Student: The target is a MarR family DNA-binding transcriptional regulator from Pseudorhizobium flavum. Its site is mostly helical, with a few loop residues.

Target sequence: MPDDVRISGPVMLVLSALGATRNGICGNEILLTTGLDSGSLDPVLTQLERDGWVESDWEDIDPSELERPKRRLYALSDLGRSKTEQLLANLFQFAG

Starting minibinder, 63 residues: HRRLTPAEREHRREMRANARLAEKALRFTKRVYEAAKGDPEKREDLERKMEILRRLIRVWRSQ

The two are predicted to dock like this:
């Protein structure tokens, strides 16, 4: 369980950030709440998206109303959310 | 008590590194939480994240 090298600490932090929100969050918000640098975050998101755990799409907002460019939002897929909840539950059954 | 094997030392080192990362993430999340005044839905999400982080820290520090 915690010994699975495919689920590293940085991966768990990214999954936790995504699992804590009902909506998608942009990459900068993930960086701001994990403390990871972009060089560490990008590979994690790429692999999670490749595995089908994470999905991403552009904000559905009219850019002329926001005075900023659209951001790419990331969220757990149904599979990713189920897997993340399972991983956290397993880890937490040993926590005091 | 008994000495740790090389694999056990590596695992403990990894768990300590994970705990330090989670502690850093908790500090950053608290700052984002404080900056999110007036957005109760975002604050609620951040509170959940902070609770998860506190529990991860406890687990990883117990190694």
């Amino acid at each position: 369980m915690p010994d699975d090298v495919r689920i590293s600490g940085p991966v768990m932090l990214v999954l936790s950030a995504l699992g804590a929100t009902r909506n998608g969050i942009c990459g900068n918000e993930i960086l701001l709440t994990t403390g990871l640098d972009s060089g560490s975050l990008d590979p994690v998101l790429t692999q999670l998206e490749r595995d089908g755990w994470v999905e991403s799409d552009w904000e559905d907002i009219d850019p002329s109303e926001l005075e900023r460019p659209k951001r790419r939002l990331y969220a757990l897929s149904d599979l990713g959310r189920s897997k993340t909840e399972q991983l956290l539950a397993n880890l937490f059954q040993f926590a005091g | 008590h008994r000495r740790l094997t090389p694999a056990e030392r590596e695992h403990r080192r990894e768990m300590r590194a994970n705990a330090r990362l989670a502690e850093k993430a908790l500090r950053f999340t608290k700052r984002v939480y404080e900056a999110a005044k007036g957005d109760p839905e975002k604050r609620e999400d951040l509170e959940r994240k902070m609770e998860i982080l506190r529990r991860l820290i406890r687990v990883w520090r117990s190694q």

Tutor: Every structure and binding outcome here is a prediction from modeling, not a measurement. Each variant is compared with the parent sequence, the best design so far. The first parent has no reliable placement on the target.

Student: True or false: serine in place of Lys42 and proline in place of Val59 would boost the binder's affinity.

Tutor: False; predicted affinity goes down. Neither design docks convincingly, so contacts cannot explain it. Both positions lie in the binder's second helix, which proline may disrupt.

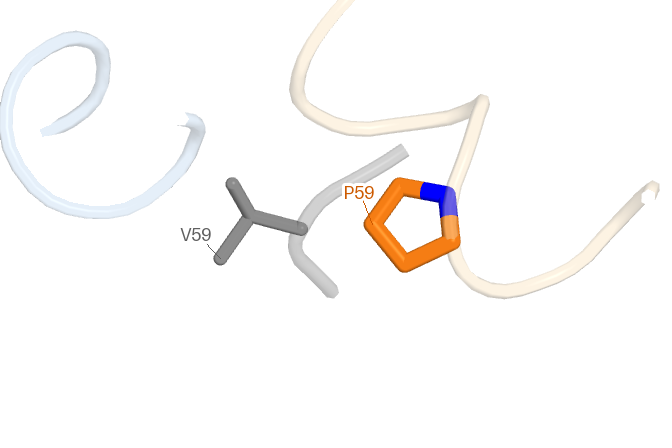
Proline in place of Val59, with the old binder overlaid on the new pose (old side chain gray, new orange; target residues, elsewhere blue, are too distant to appear). Here and below, any dashes link polar atoms that lie close in one sampled model; only those that persist from model to model count as bonds in the text.

Student: How does the variant with arginine in place of Val32 compare?

Tutor: It is predicted to bind about as the parent does. This first-helix arginine forms a salt bridge with target Glu29 and rests against target Leu32, but brings no net gain and is not kept.

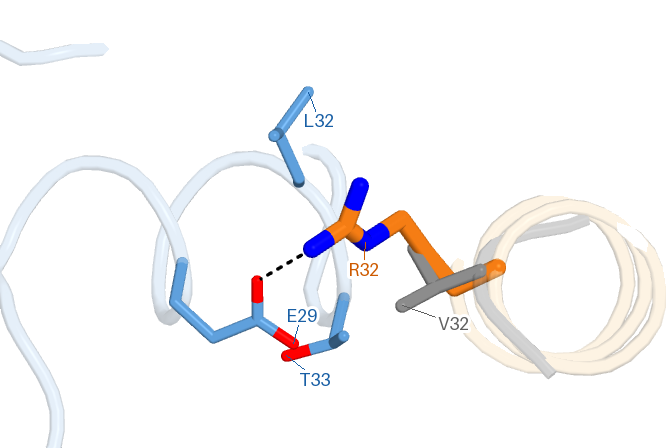
Arginine in place of Val32, with target Glu29, Leu32 and Thr33.

Student: Up, down or flat: where does binding go with isoleucine in place of Ala22 and threonine in place of Ala25?

Tutor: Down, in the model, with no dependable pose to interpret. Both new side chains are beta-branched and may suit the first helix less well than alanine.

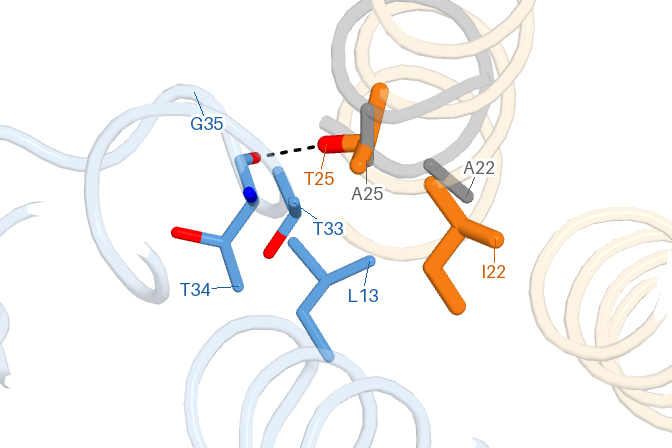
Isoleucine and threonine in place of Ala22 and Ala25, with target Leu13, Thr33 and Thr34.

Student: Is phenylalanine in place of Thr29 an improvement or a regression?

Tutor: A predicted regression. A large ring replaces a small polar group on the first helix, but docking stays uncertain, and so does the cause.

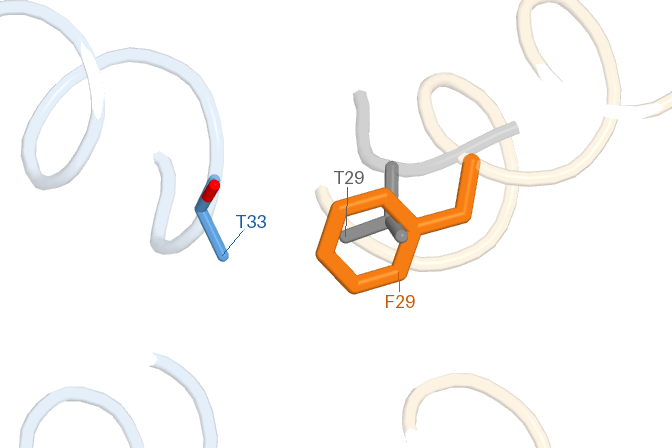
Phenylalanine in place of Thr29, with target Thr33.

Student: Would alanine in place of Ile52 and glutamate in place of Leu56 loosen the binder's hold?

Tutor: Yes, it is expected to loosen. No trustworthy contacts are available, but stripping hydrophobic bulk from the second helix and adding a charge may spoil a potential binding face.

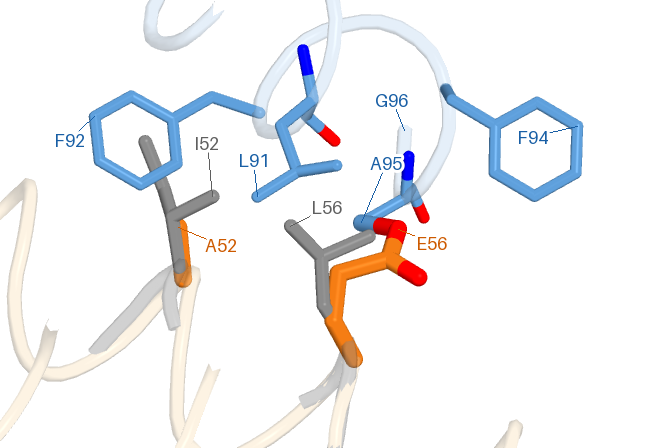
Alanine and glutamate in place of Ile52 and Leu56, with the old binder overlaid on the new pose near target Leu91, Phe92 and Ala95.

Student: What does leucine in place of Phe28 do to binding?

Tutor: It greatly enhances predicted binding, and this variant becomes the parent sequence. The binder now has a well-defined pose. Its Leu28, on the first helix, only grazes the target from Leu32 to Gly35, so the benefit probably comes from removing an obstructive ring.

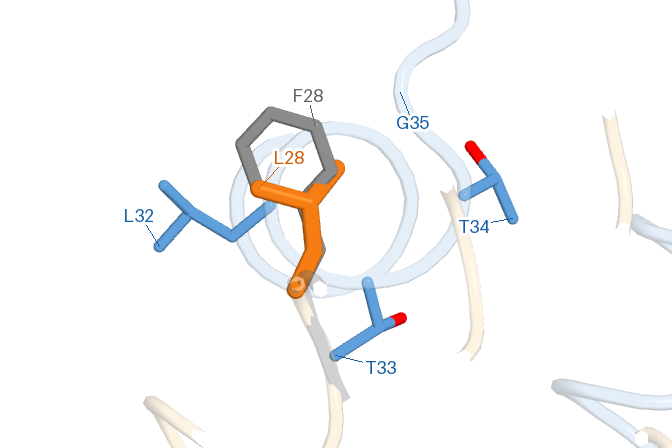
Leucine in place of Phe28, with target Leu32 through Gly35.

Student: True or false: methionine in place of Ala22 would raise affinity.

Tutor: False; computed affinity falls sharply. The first-helix alanine just brushes target Leu13, and with methionine the defined pose is lost. There may be room for only a small side chain.

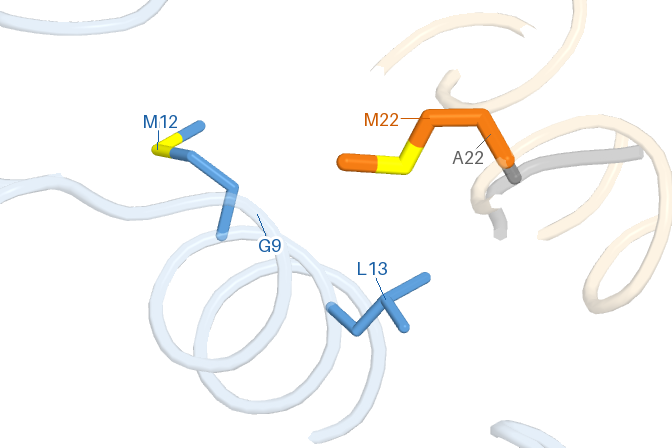
Methionine in place of Ala22, with target Gly9, Met12 and Leu13.

Student: Describe how the variant with lysine in place of Glu14 binds.

Tutor: Far more weakly than the parent, by prediction. The first-helix glutamate makes a salt bridge with target Arg6. Reversing the charge presumably turns attraction into repulsion, and docking becomes unreliable.

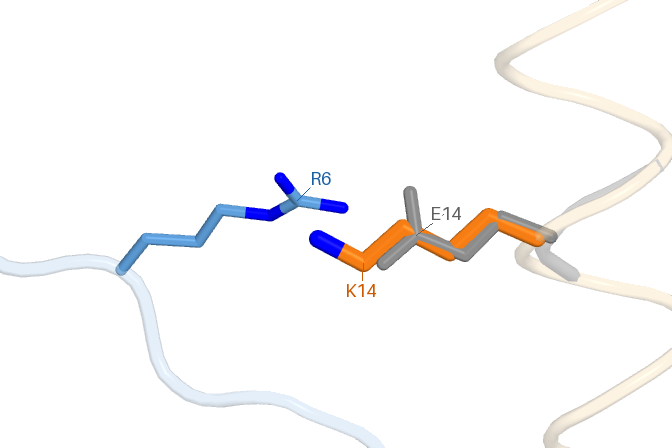
Lysine in place of Glu14, overlaid on the parent's pose beside target Arg6.

Student: Up, down or flat for glutamine in place of Leu21?

Tutor: Predicted binding goes far down. Leucine, on the first helix, lies against target Pro10, whereas the glutamine variant finds no clear placement. A polar amide seems a poor partner for that nonpolar ring.

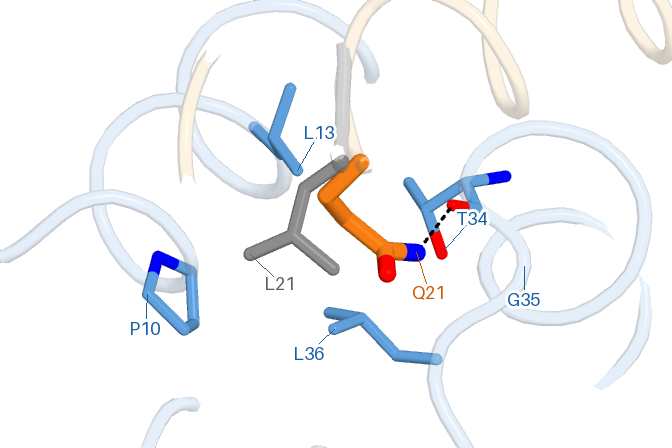
Glutamine in place of Leu21, with target Pro10, Leu13 and Thr34.

Student: Is glutamate in place of Leu21, with arginine in place of Lys24, an improvement or a regression?

Tutor: A large computed regression, again without a credible pose. The lysine only skims target Gly35, so putting a charge beside target Pro10 is the likelier cause, though the substitutions are not separated.

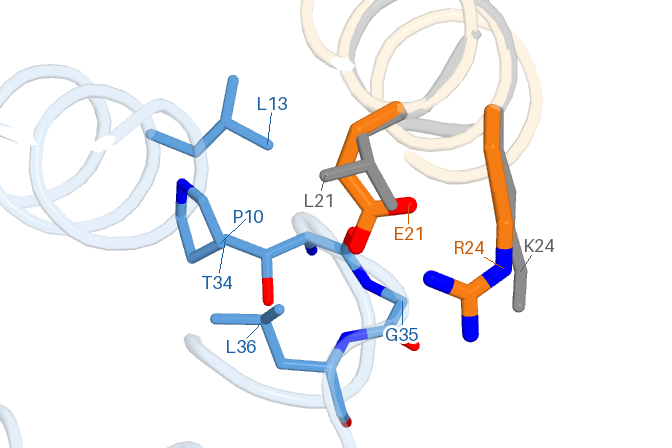
Glutamate and arginine in place of Leu21 and Lys24, overlaid on the parent's pose near target Pro10 and Gly35.

Student: Would tyrosine in place of His11 and lysine in place of Arg55 loosen the hold?

Tutor: No, the modeled hold tightens, and both are carried forward. Binder position 11 has no lasting target contact either way, and position 55 leans on target Phe92 before and after. Elsewhere on the second helix, Arg48 gains packing against target Ala20, and Val59 against target Ala95. The helix may sit better, but neither substitution can take sole credit.

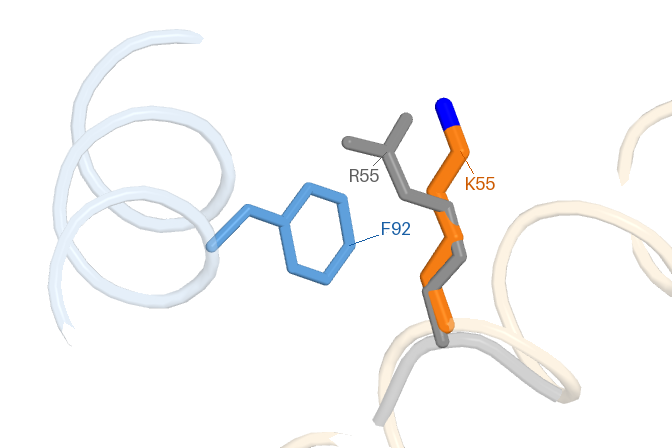
Lysine in place of Arg55, with target Phe92.

Student: Explain what methionine in place of Leu21 does.

Tutor: It leaves predicted binding about unchanged, so leucine stays. Methionine still covers target Pro10 and also reaches target Gly9, which binder Asn18 stops touching. Set beside glutamine and glutamate, this suggests that hydrophobic character is what matters here.

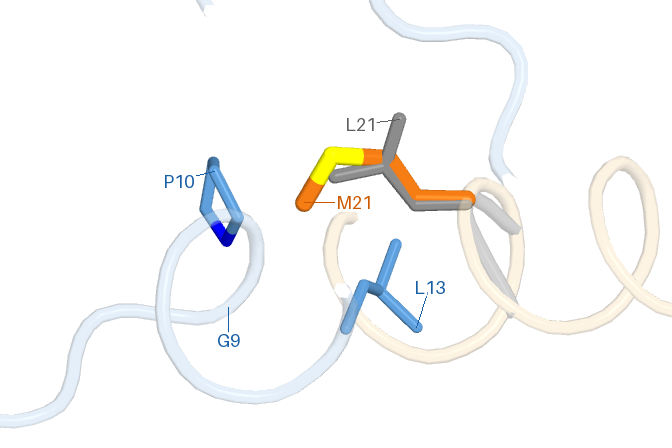
Methionine in place of Leu21, with target Gly9, Pro10 and Leu13.

Student: True or false: valine in place of Asp45 would boost affinity.

Tutor: False; expected affinity stays level, and the parent stands. This second-helix position trades a hydrogen bond to target Thr21 for added packing against target Ala20. Binder Lys24 gains a hydrogen bond to the target backbone at Gly35, while binder Leu28, Glu41 and Arg48 lose contacts. The changes may cancel out.

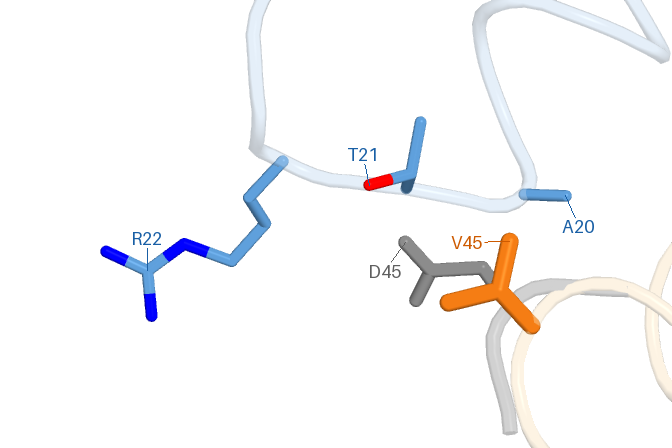
Valine in place of Asp45, with target Ala20, Thr21 and Arg22.

Student: How does the variant with arginine in place of Leu28 and phenylalanine in place of Trp60 bind?

Tutor: More weakly than the parent, the model predicts. Arginine retains leucine's contact with target Thr33 and adds others, including a hydrogen bond to the backbone of target Leu32. On the second helix, phenylalanine keeps tryptophan's contact with target Met12 but loses target Gly9. Either the smaller ring or the bulky new charge could be responsible.

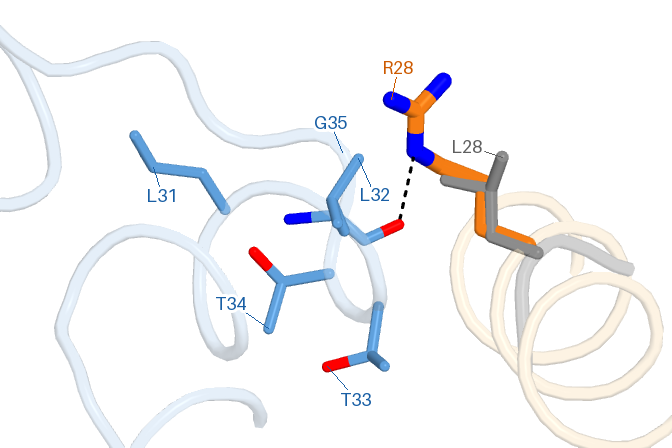
Arginine in place of Leu28, with target Leu31 through Gly35.

Student: Up, down or flat for leucine in place of Lys49?

Tutor: Up, by prediction, and it joins the parent sequence. The second-helix lysine lies against target Ala17, Ala20 and Thr33, hydrogen bonding to the threonine. Leucine gives up those bonds, keeps the packing and extends it to target Ser16. This largely nonpolar patch probably prefers an uncharged partner. Binder Val32 also gains contact with target Leu32, and binder Lys24 a hydrogen bond to the backbone of target Gly35.

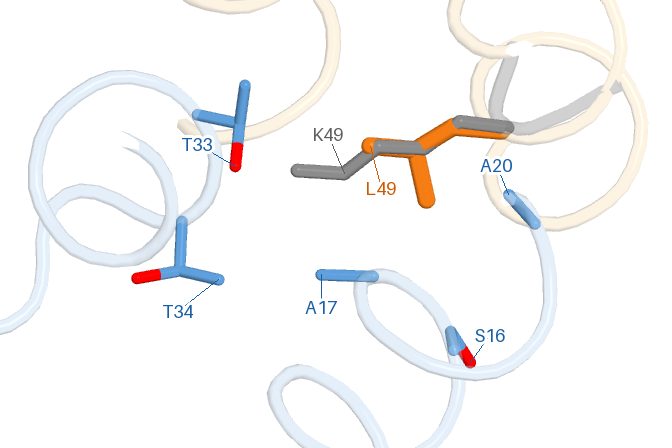
Leucine in place of Lys49, with target Ser16, Ala17, Ala20 and Thr33.

Student: Is alanine in place of Leu28, with aspartate in place of Glu44, an improvement or a regression?

Tutor: Neither; predicted binding is on par, and the pair is not kept. Alanine still touches target Thr33, suggesting that little bulk is needed there. The shorter aspartate loses the second-helix salt bridge to target Arg22, while binder Ala25 picks up target Leu13.

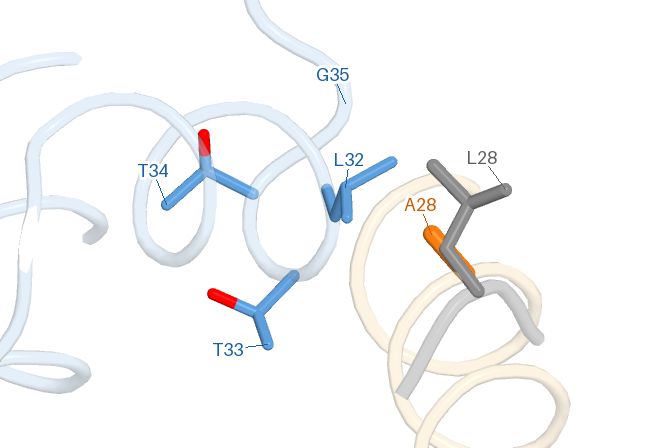
Alanine in place of Leu28, with target Leu32 through Gly35.

Student: Would glutamate in place of Asp45 loosen the hold?

Tutor: No, the computed hold is much the same, and aspartate stays. Glutamate still touches target Thr21 but loses the hydrogen bond to it, the packing with target Ala20 and the salt bridge to target Arg22. Those contacts apparently add little.

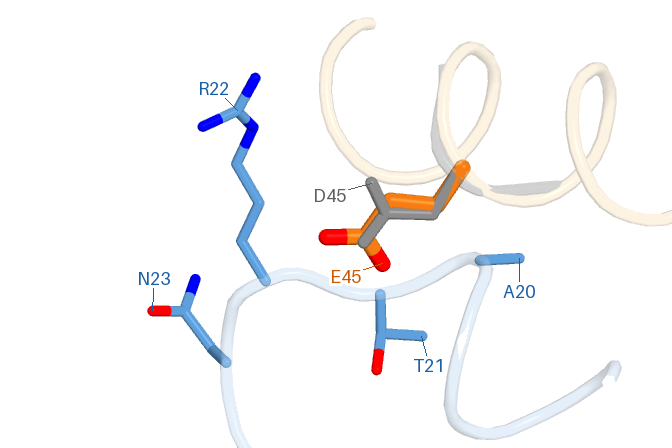
Glutamate in place of Asp45, with target Ala20 through Asn23.

Student: What does leucine in place of Glu44 do?

Tutor: It leaves modeled binding essentially unchanged and is not adopted. The salt bridge to target Arg22 disappears, and leucine makes no stable contact in return, so that bridge looks dispensable.

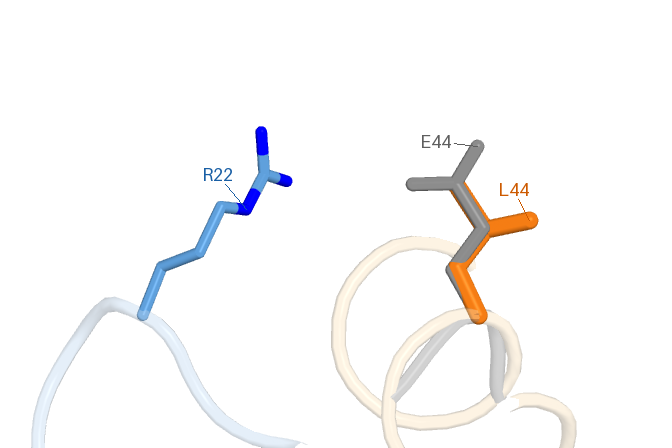
Leucine in place of Glu44, with target Arg22.

Student: True or false: leucine in place of Lys24 and alanine in place of Val59 would boost affinity.

Tutor: False; predicted affinity stays level. Leucine loses lysine's hydrogen bond and packing with target Gly35. Alanine keeps target Leu91 but no longer reaches target Phe92 or Ala95. Binder Trp60 now meets target Leu91, perhaps compensating.

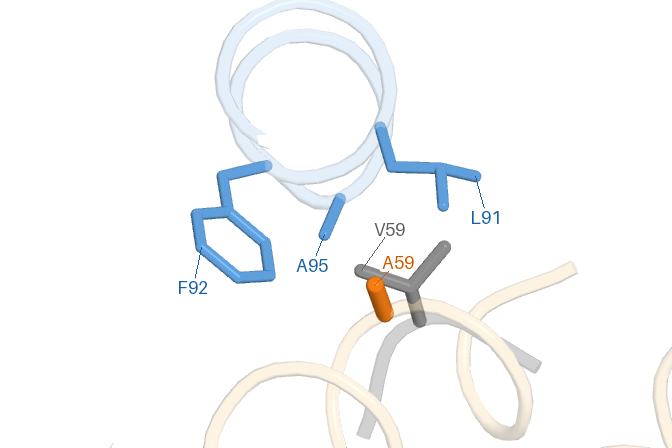
Alanine in place of Val59, with target Leu91, Phe92 and Ala95.

Student: Which design is best overall?

Tutor: The one carrying Tyr11, Leu28, Leu49 and Lys55, which has a confidently modeled interface and is predicted to bind far better than the start.

Its sequence: HRRLTPAEREYRREMRANARLAEKALRLTKRVYEAAKGDPEKREDLERLMEILRKLIRVWRSQ

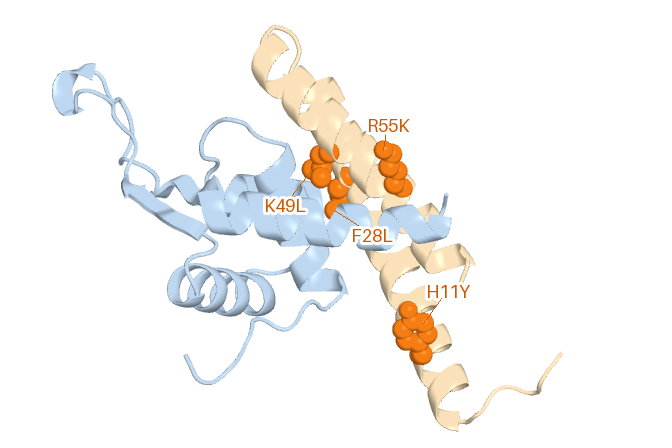
The final complex, with the target pale blue, the binder pale orange and side chains that differ from the start as orange spheres.

Student: What does this target want from a binder?

Tutor: The predictions favor a hydrophobic face spread across two helices. On the first, they favor leucine or methionine at 21 against target Pro10, alanine at 22, a modest nonpolar residue at 28 beside target Thr33, and glutamate at 14 to pair with target Arg6.

On the second, they favor leucine at 49 over target Ala17 and Ala20. Binder Ile52, Leu56 and Trp60 continue that face across target Met12, Leu88 and Phe92, though the evidence for each comes only from paired substitutions. The polar contacts at binder positions 44 and 45 appear more forgiving.

The predictions disfavor phenylalanine at binder position 28, bulk at 22, a polar side chain at 21 and a positive charge at 14. Overall, they reward a well-fitting nonpolar surface more than extra hydrogen bonds.